The starting design was a nanobody modelled against an acyl-CoA synthetase (AMP-forming)/AMP-acid ligase II from Gordonia terrae. All structures and binding effects described here are model predictions, and experiments might show something different.

Target sequence: MKDMIISGGENIYPREIEDVLFGMDGIADAAVVGVPSDKWGVSPVAVVVASPDSVITGDDVLAHCRAHLARFKAPVDVLFVDVLPRNAVGKVLKRELRAPFWDGRARSVN

Starting nanobody: EVQLVESGGGLVQAGGSLRLSCVASGIDIEDDLLAWYRQPPGNERDWVATIAGEETKYADSVKGRFTVSRDNAKNTLYLQMNSLEPEDTATYYCWDLDNNIWGQGTLVTVSS

Modelled complex:
Amino acid sequence: MKDMIISGGENIYPREIEDVLFGMDGIADAAVVGVPSDKWGVSPVAVVVASPDSVITGDDVLAHCRAHLARFKAPVDVLFVDVLPRNAVGKVLKRELRAPFWDGRARSVN
Amino acid sequence: EVQLVESGGGLVQAGGSLRLSCVASGIDIEDDLLAWYRQPPGNERDWVATIAGEETKYADSVKGRFTVSRDNAKNTLYLQMNSLEPEDTATYYCWDLDNNIWGQGTLVTVSS
């Protein structure tokens, strides 16, 4: 525990972050993906589907995460999308969500 | 049950090469974000390399010397380490971010 603080992969639990996101009013769906970080290797980004008529912002989501997770576990950014891609059995296709960050079509978030 | 097991570490002279393997069991790593980290003696764990789909990224300190790859048929992540230097001495860990599973590590010691 005492050894870490800002270790890119050591304390990231996408499921833990996702569970916190699902506890927030205004979120209809959520997934956490890893994106490139020059400093940490990988950083977590929350990809969120807002509920109809929700007015939540990325800052609202980040504040919620920081209130319920240790500082170094919280996502570094929040992206809003219309729908999460899923396969036939309902699993989120995280490879599709993160691909633009890794192939250079989207900017790294740190 | 569900685990990642690294192997291939050992003692090697500077300038030498090693290939590390990380075999996954209990999970399929084909679509996962996978990474290698290393912990030099007495230091914090540092990022080495990441593979996401077909894309790879490397820490500046290993760029051009190390290559990360994946063999989905064998459910195995590899790290090819060439031109090893004493500062590469560390315990090397593989990590599957999507399942948040770390291996137990394999020690690489680079002498002289």
């Amino acid at each position: 525990m005492k050894d870490m603080i800002i270790s890119g992969g050591e304390n990231i639990y996408p499921r833990e972050i996702e569970d916190v996101l699902f506890g927030m009013d205004g979120i209809a769906d959520a997934a956490v993906v890893g994106v490139p970080s020059d400093k940490w290797g990988v950083s977590p980004v929350a990809v969120v589907v807002a509920s109809p008529d929700s007015v939540i912002t990325g800052d609202d989501v980040l504040a919620h995460c920081r209130a319920h997770l240790a500082r170094f576990k919280a996502p570094v950014d929040v992206l809003f999308v219309d729908v999460l891609p899923r396969n036939a059995v309902g699993k989120v296709l995280k490879r599709e969500l993160r691909a633009p960050f890794w192939d250079g079509r989207a900017r790294s978030v740190n | 049950e569900v685990q990642l097991v690294e192997s291939g570490g050992g003692l090697v002279q500077a300038g030498g090469s090693l290939r590390l393997s990380c075999v996954a069991s209990g999970i399929d790593i084909e679509d996962d974000l996978l990474a290698w980290y290393r912990q030099p003696p007495g230091n914090e764990r540092d990022w080495v390399a990441t593979i996401a789909g077909e894309e790879t990224k490397y820490a500046d300190s290993v760029k051009g010397r190390f290559t990360v790859s994946r063999d989905n048929a064998k459910n195995t992540l590899y790290l090819q380490m060439n031109s090893l230097e004493p500062e590469d001495t560390a315990t090397y860990y593989c990590w599957d971010l999507d399942n948040n599973i770390w291996g137990q590590g394999t020690l690489v010691t680079v002498s002289s």

Numbering runs sequentially along each chain rather than by an antibody scheme, and both chains happen to have a Trp102. The nanobody used its framework as well as its loops. Framework Tyr37, Trp47 and Trp102 lay against the target loops around Gly9 and Trp40. In CDR1, Asp31 formed a salt bridge with target Arg95, and Leu33 touched target Gly34, Val42, Arg98 and Trp102. CDR2 gathered around that same target tryptophan, while in CDR3, Leu97 rested on target Pro14, Gly34 and Val42, and Asn100 on target Tyr13.

## Trial 1

Per the model, Glu55Trp, Leu97Thr and Asn100Leu together probably impaired recognition of the target severely. No reliable pose emerged. Glu55 had lain against target Trp102 and Asp103, where an indole is a bulky replacement, and threonine offered less nonpolar surface than Leu97, but no single cause could be identified.

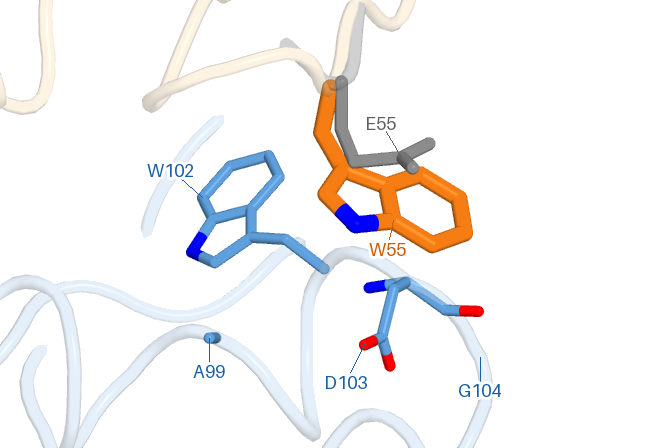
Glu55Trp (old side chain gray, new orange) is overlaid on the earlier pose near target Ala99, Trp102, Asp103 and Gly104 (blue). Here and below, any dashes link polar atoms that lie close in one sampled model; only those that persist from model to model count as bonds in the text.

## Trial 2

The Asp31Trp, Thr50Val and Gly53Phe variant was predicted to bind more strongly than the starting design. The pose shifted. Val50 met target Pro36, Gly41 and Val42, a plausible home for a nonpolar side chain, and Phe53 reached target Trp102. Trp31 could only lean on target Arg95, but binder Asp32 took over the salt bridge. All three substitutions were carried forward.

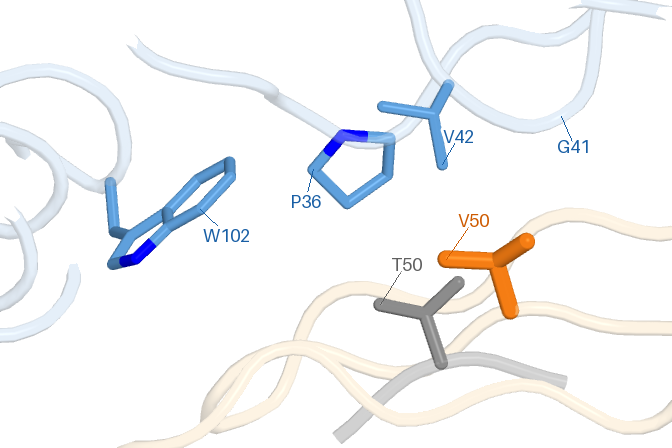
Thr50Val is shown with target Pro36, Gly41, Val42 and Trp102.

## Trial 3

Here Ala52Pro and Glu55Lys sharply lowered predicted binding. Both original residues had touched target Pro36 and Trp102, and the variant could not be placed with confidence. Proline may have strained CDR2, although the charge reversal could also have contributed.

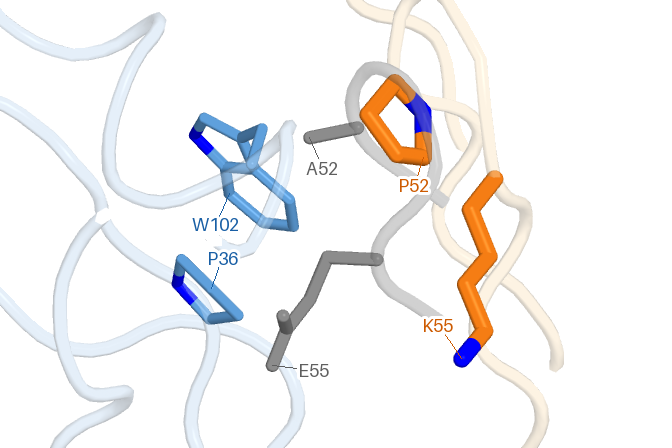
Ala52Pro and Glu55Lys are shown with target Pro36 and Trp102.

## Trial 4

According to the model, Glu54Asp, Lys57Arg and Leu97Ile probably weakened recognition greatly. Glu54 had made no stable contact, Lys57 had paired with target Asp38, and Leu97 had touched target Ile5 and Val42. All three changes were conservative, and without a dependable pose the loss went unexplained.

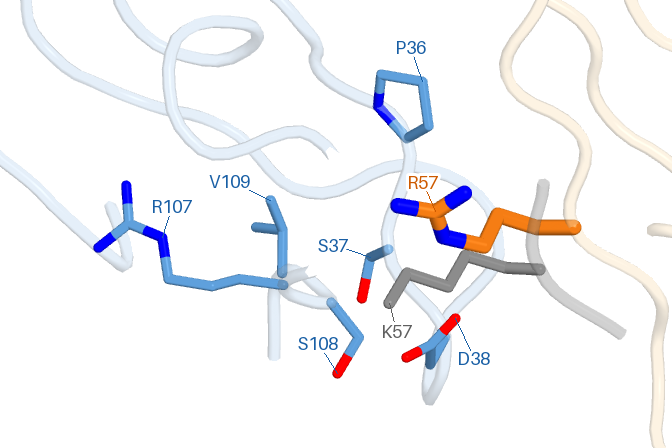
Lys57Arg is shown with target Pro36, Ser37, Asp38, Arg107, Ser108 and Val109.

## Trial 5

With Trp31Asp and Leu97Phe, computed binding was stronger than for the best design so far. The pose shifted again. Asp31 recovered its salt bridge to target Arg95 and its backbone hydrogen bond to target Arg98. Phe97 spread over target Pro14, Val33, Gly34 and Val42, a largely nonpolar surface that seems suited to a flat ring. Either could explain the gain, and both were kept.

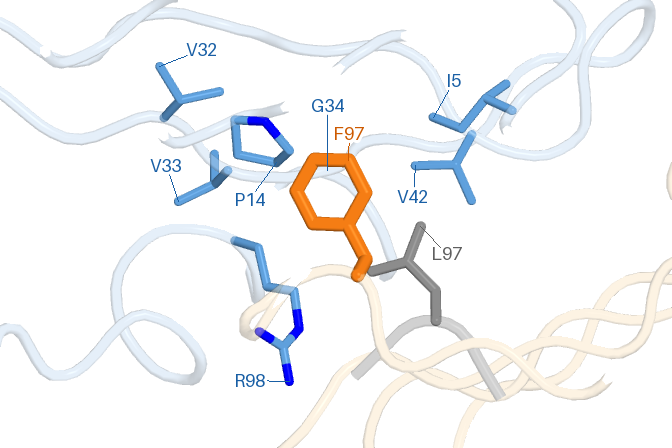
Leu97Phe is shown with target Ile5, Pro14, Val32, Val33, Gly34, Val42 and Arg98.

## Trial 6

Leu33Phe, Lys57His and Asn100Phe cut predicted binding steeply. No credible pose was found. A ring at 33 may have crowded the space between target Val42, Arg98 and Trp102, and histidine would be a weaker partner than lysine for target Asp38. The effect of phenylalanine beside target Tyr13 could not be separated from these.

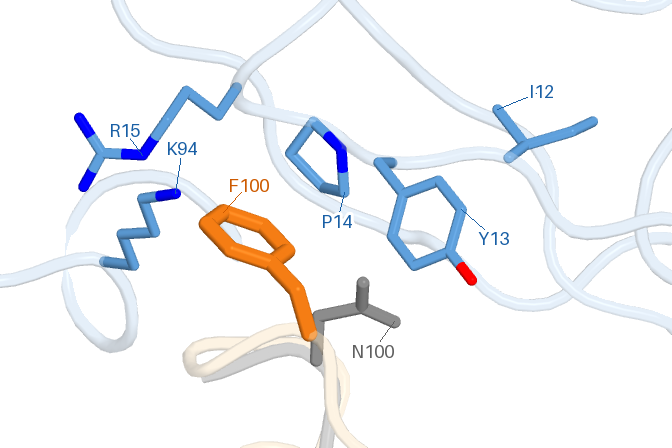
Asn100Phe is shown with target Ile12, Tyr13, Pro14, Arg15 and Lys94.

## Trial 7

Per the model, Leu33Val and Phe53Leu probably enhanced recognition of the target. Binder Val33 kept the leucine's partners, target Gly34, Val42, Arg98 and Trp102, and Leu53 stayed on target Arg95. The salt bridge from binder Asp98 to target Arg98 was lost, so the contacts did not explain the gain; perhaps the smaller side chains fitted more easily. This became the best design so far.

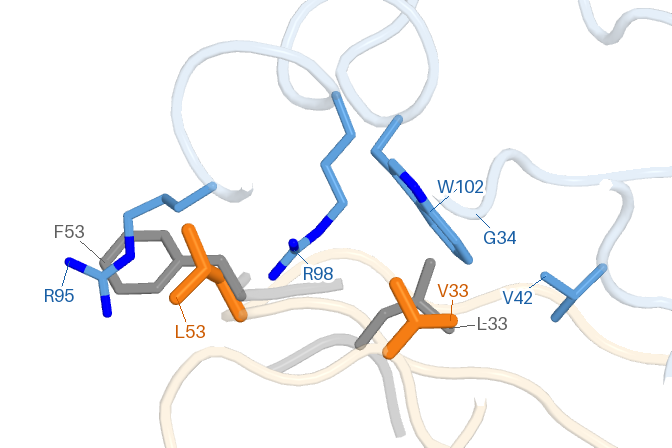
Leu33Val and Phe53Leu are shown with target Gly34, Val42, Arg95, Arg98 and Trp102.

## Trial 8

The Leu53Tyr and Phe97Trp variant was expected to bind less strongly than the best design so far. Tyr53 added a hydrogen bond to target Arg95, and Trp97 extended to target Val32. However, binder Trp95 left target Val42, and binder Arg45 lost its backbone hydrogen bond to target Ser7. The larger rings may have displaced their neighbours.

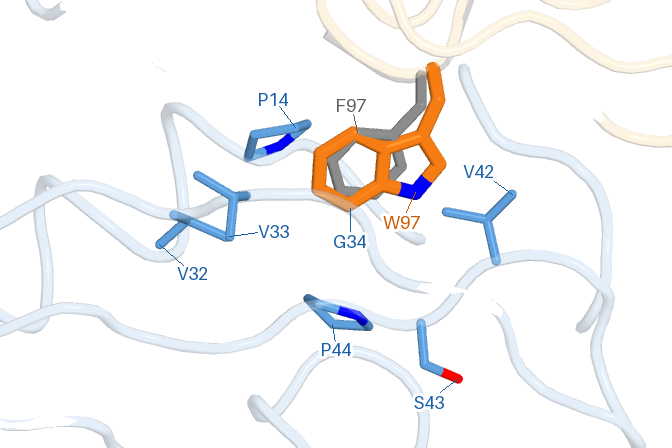
Phe97Trp is shown with target Pro14, Val32, Val33, Gly34, Val42, Ser43 and Pro44.

## Trial 9

Here Asp31Ser and Asn100Tyr lowered modelled binding substantially. Serine kept the backbone hydrogen bond to target Arg98 but had no charge to pair with target Arg95. Tyr100 reached target Pro14 as well as Tyr13, while binder Trp95 came away from target Gly9.

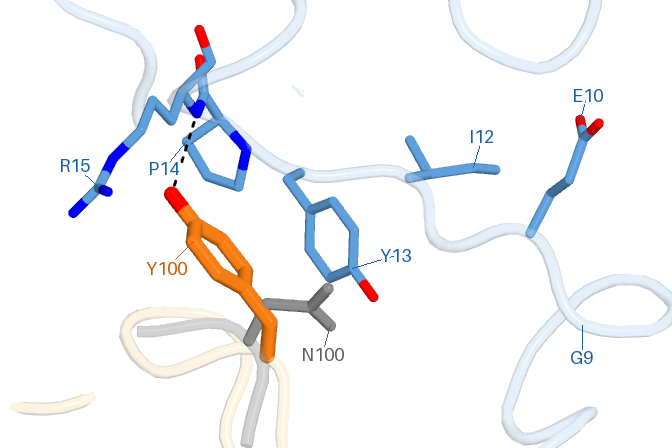
Asn100Tyr is shown with target Gly9, Glu10, Ile12, Tyr13, Pro14 and Arg15.

## Trial 10

In the model, Leu53Pro and Phe97Tyr probably impaired recognition. Pro53 let go of target Arg95. In a shifted pose, Tyr97 hydrogen-bonded to the backbone of target Gly34 but abandoned target Pro14, Val42 and Pro44, suggesting that its hydroxyl was awkward on that nonpolar patch. Binder Asp32 replaced Asp31 in the salt bridge.

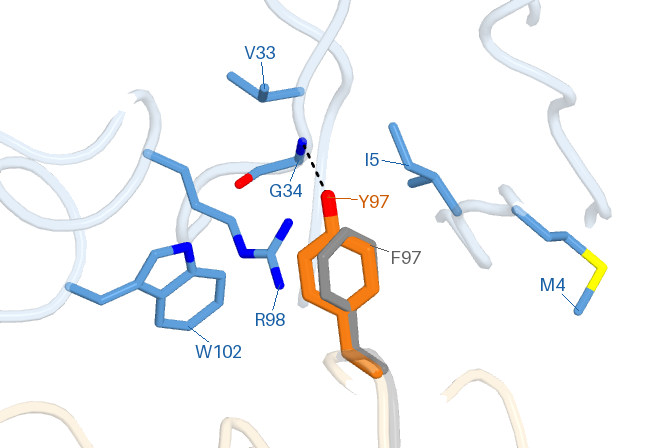
Phe97Tyr is shown, with the old binder laid onto the new pose, near target Met4, Ile5, Val33, Gly34, Arg98 and Trp102.

## Trial 11

With Asp31Trp and Asn100Arg, predicted binding was far weaker than for the best design so far. Trp31 lay on target Arg95 without a salt bridge, and Arg100 left target Tyr13, only grazing Ile12. Trp31 had been part of the gain in trial 2, but there Asp32 had supplied the charge pair.

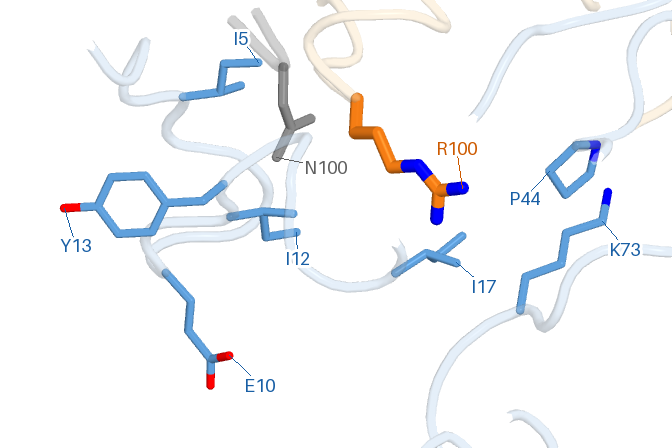
Asn100Arg is shown with target Ile5, Glu10, Ile12, Tyr13, Ile17, Pro44 and Lys73.

## Trial 12

Asp31Phe and Val50Ile brought a large drop in computed binding. Ile50 touched the same target residues as valine, Gly41, Val42 and Trp102, so its extra carbon found no new partner. Phe31 gave up the salt bridge to target Arg95, a plausible cost even though binder Asp98 regained its pairing with target Arg98.

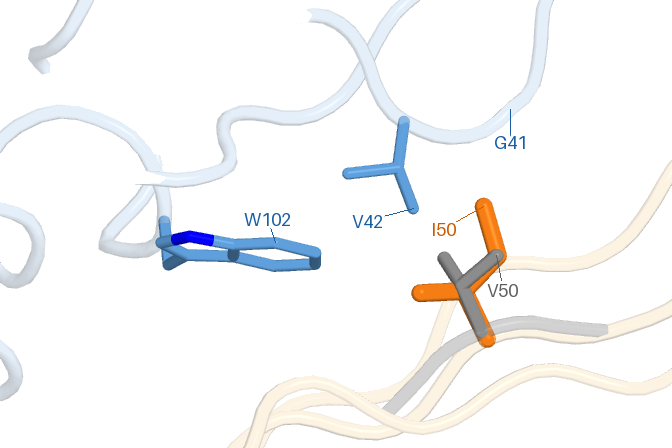
Val50Ile is shown with target Gly41, Val42 and Trp102.

## Trial 13

Per the model, Leu53Tyr and Phe97Tyr probably impaired recognition badly. The pose moved, Tyr53 lost target Arg95, and Tyr97 retained only target Gly34. This variant differed from that of trial 8 only at position 97, so tyrosine appeared to suit the site even less than tryptophan.

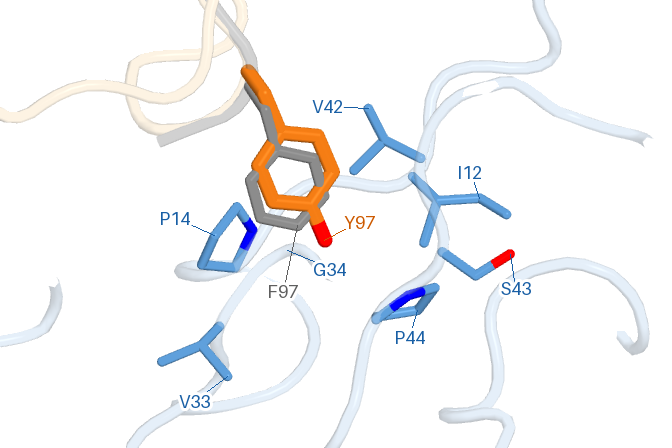
Phe97Tyr is shown with target Ile12, Pro14, Val33, Gly34, Val42, Ser43 and Pro44.

## Trial 14

The Val50Thr and Glu55Lys variant was predicted to bind less strongly than the best design so far. Lys55 made a salt bridge with target Asp103, but Thr50 lost target Gly41, and binder Trp47 lost its hold on target Asp38. The new charge pair apparently did not make up for looser packing along that loop.

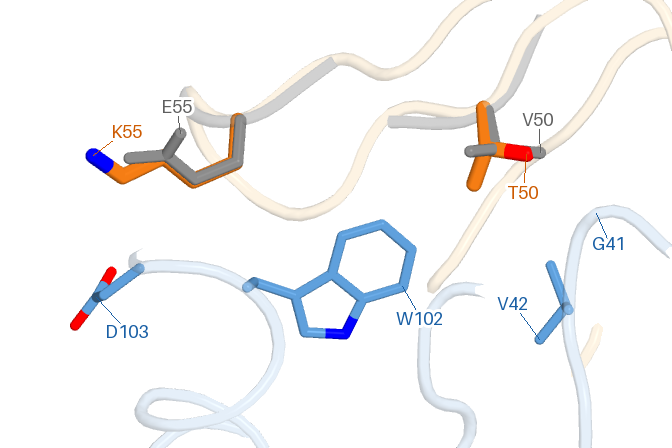
Val50Thr and Glu55Lys are shown with target Gly41, Val42, Trp102 and Asp103.

## Trial 15

Here Asp31Trp, Leu53Asp and Asn100Ile greatly lowered predicted binding. Asp53 paired with target Arg95 and Arg98, so supplying an acid from CDR2 was not enough in this combination. Ile100 added target Pro14, while binder Trp95 and Trp102 lost target Gly9 and Glu10, respectively.

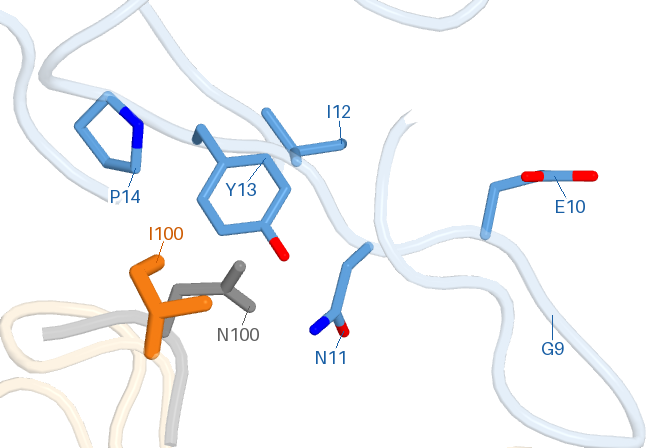
Asn100Ile is shown with target Gly9, Glu10, Asn11, Ile12, Tyr13 and Pro14.

## Trial 16

By the model's account, Val33Ile, Leu53His and Glu55Gly probably weakened recognition. Ile33 kept the valine's contacts and His53 hydrogen-bonded to target Arg95. Gly55, lacking a side chain, lost target Asp103 and only brushed target Trp102, and binder Val50 left target Val42. That lost packing may have outweighed a new salt bridge between binder Glu54 and target Arg98.

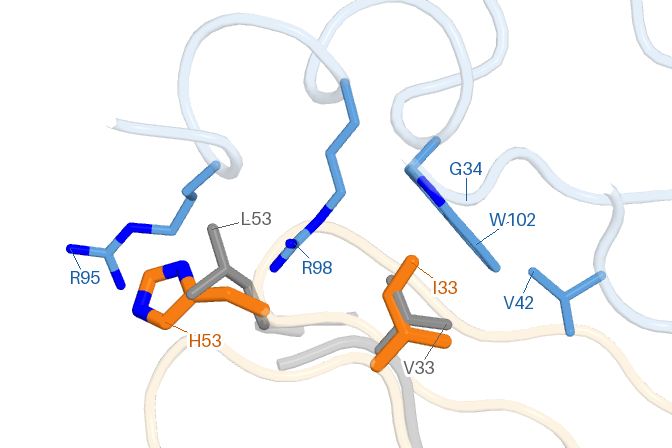
Val33Ile and Leu53His are shown with target Gly34, Val42, Arg95, Arg98 and Trp102.

## Trial 17

With Val50Thr, Lys57Ile and Asn100Gln, computed binding fell far below that of the best design so far. Thr50 and Gln100 hydrogen-bonded to the backbones of target Gly41 and Ile12, respectively, and Ile57 settled on target Pro36, Trp102 and Arg105. Yet Thr50 lost target Val42, and binder Glu55 came close to the like-charged target Asp103, both possible penalties.

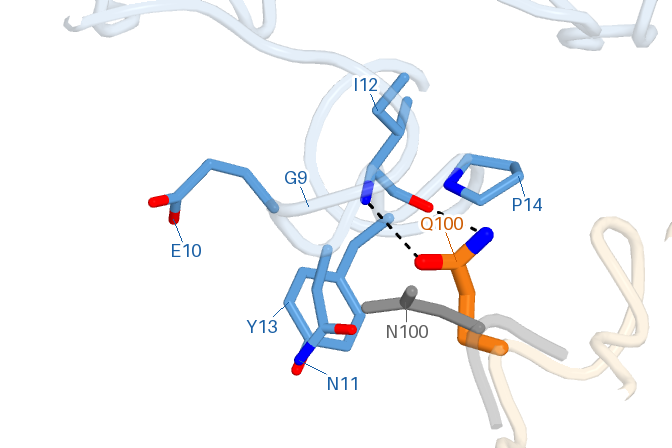
Asn100Gln is shown with target Gly9, Glu10, Asn11, Ile12, Tyr13 and Pro14.

## Trial 18

Val50Ala and Trp95Phe sharply reduced predicted binding. Ala50 scarcely reached the valine's partners, and Phe95 withdrew from target Gly9 and Val42. Binder Trp47 also lost its hydrogen bonds to the backbones of target Asp38 and Lys39. Shrinking both side chains probably left the centre of the interface underfilled.

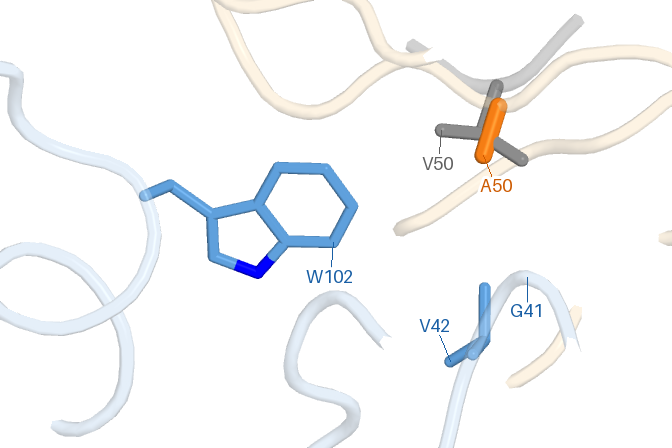
Val50Ala is shown with target Gly41, Val42 and Trp102.

## What the target wants

The best design overall came from trial 7. It differed from the start by Leu33Val, Thr50Val, Gly53Leu and Leu97Phe, and was predicted to bind far better, with a confidently modelled interface.

Final nanobody: EVQLVESGGGLVQAGGSLRLSCVASGIDIEDDVLAWYRQPPGNERDWVAVIALEETKYADSVKGRFTVSRDNAKNTLYLQMNSLEPEDTATYYCWDFDNNIWGQGTLVTVSS

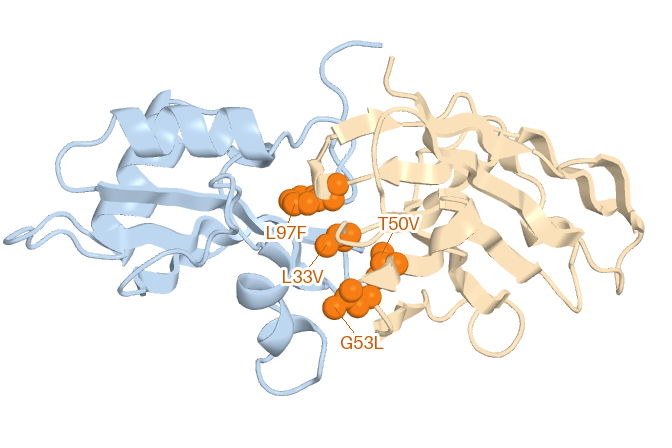
The final complex is shown with the target pale blue, the binder pale orange and the side chains that differ from the start as orange spheres.

Because substitutions always came in groups, preferences at single positions remain inferences. The predictions favor a close-fitting nonpolar centre around target Val42: valines at binder positions 33 and 50, which also meet target Trp102, tryptophan at 95, and phenylalanine at 97 lying across target Pro14, Gly34 and Pro44. At the edge, they favor Asp31 paired with target Arg95, Leu53 against the same arginine, Glu55 on target Trp102, and Asn100 beside target Tyr13. Framework Tyr37, Arg45, Trp47 and Trp102, none of which was varied, held the target loops around Gly9 and Trp40.

The predictions argue against tyrosine or tryptophan at 97, a smaller or more polar residue at 50, proline in CDR2, and replacing Asp31 in the final pose. Every variant that replaced Asn100 also fared much worse. Added hydrogen bonds and salt bridges repeatedly came with weaker predicted binding when existing packing or the framework's backbone hydrogen bonds were lost.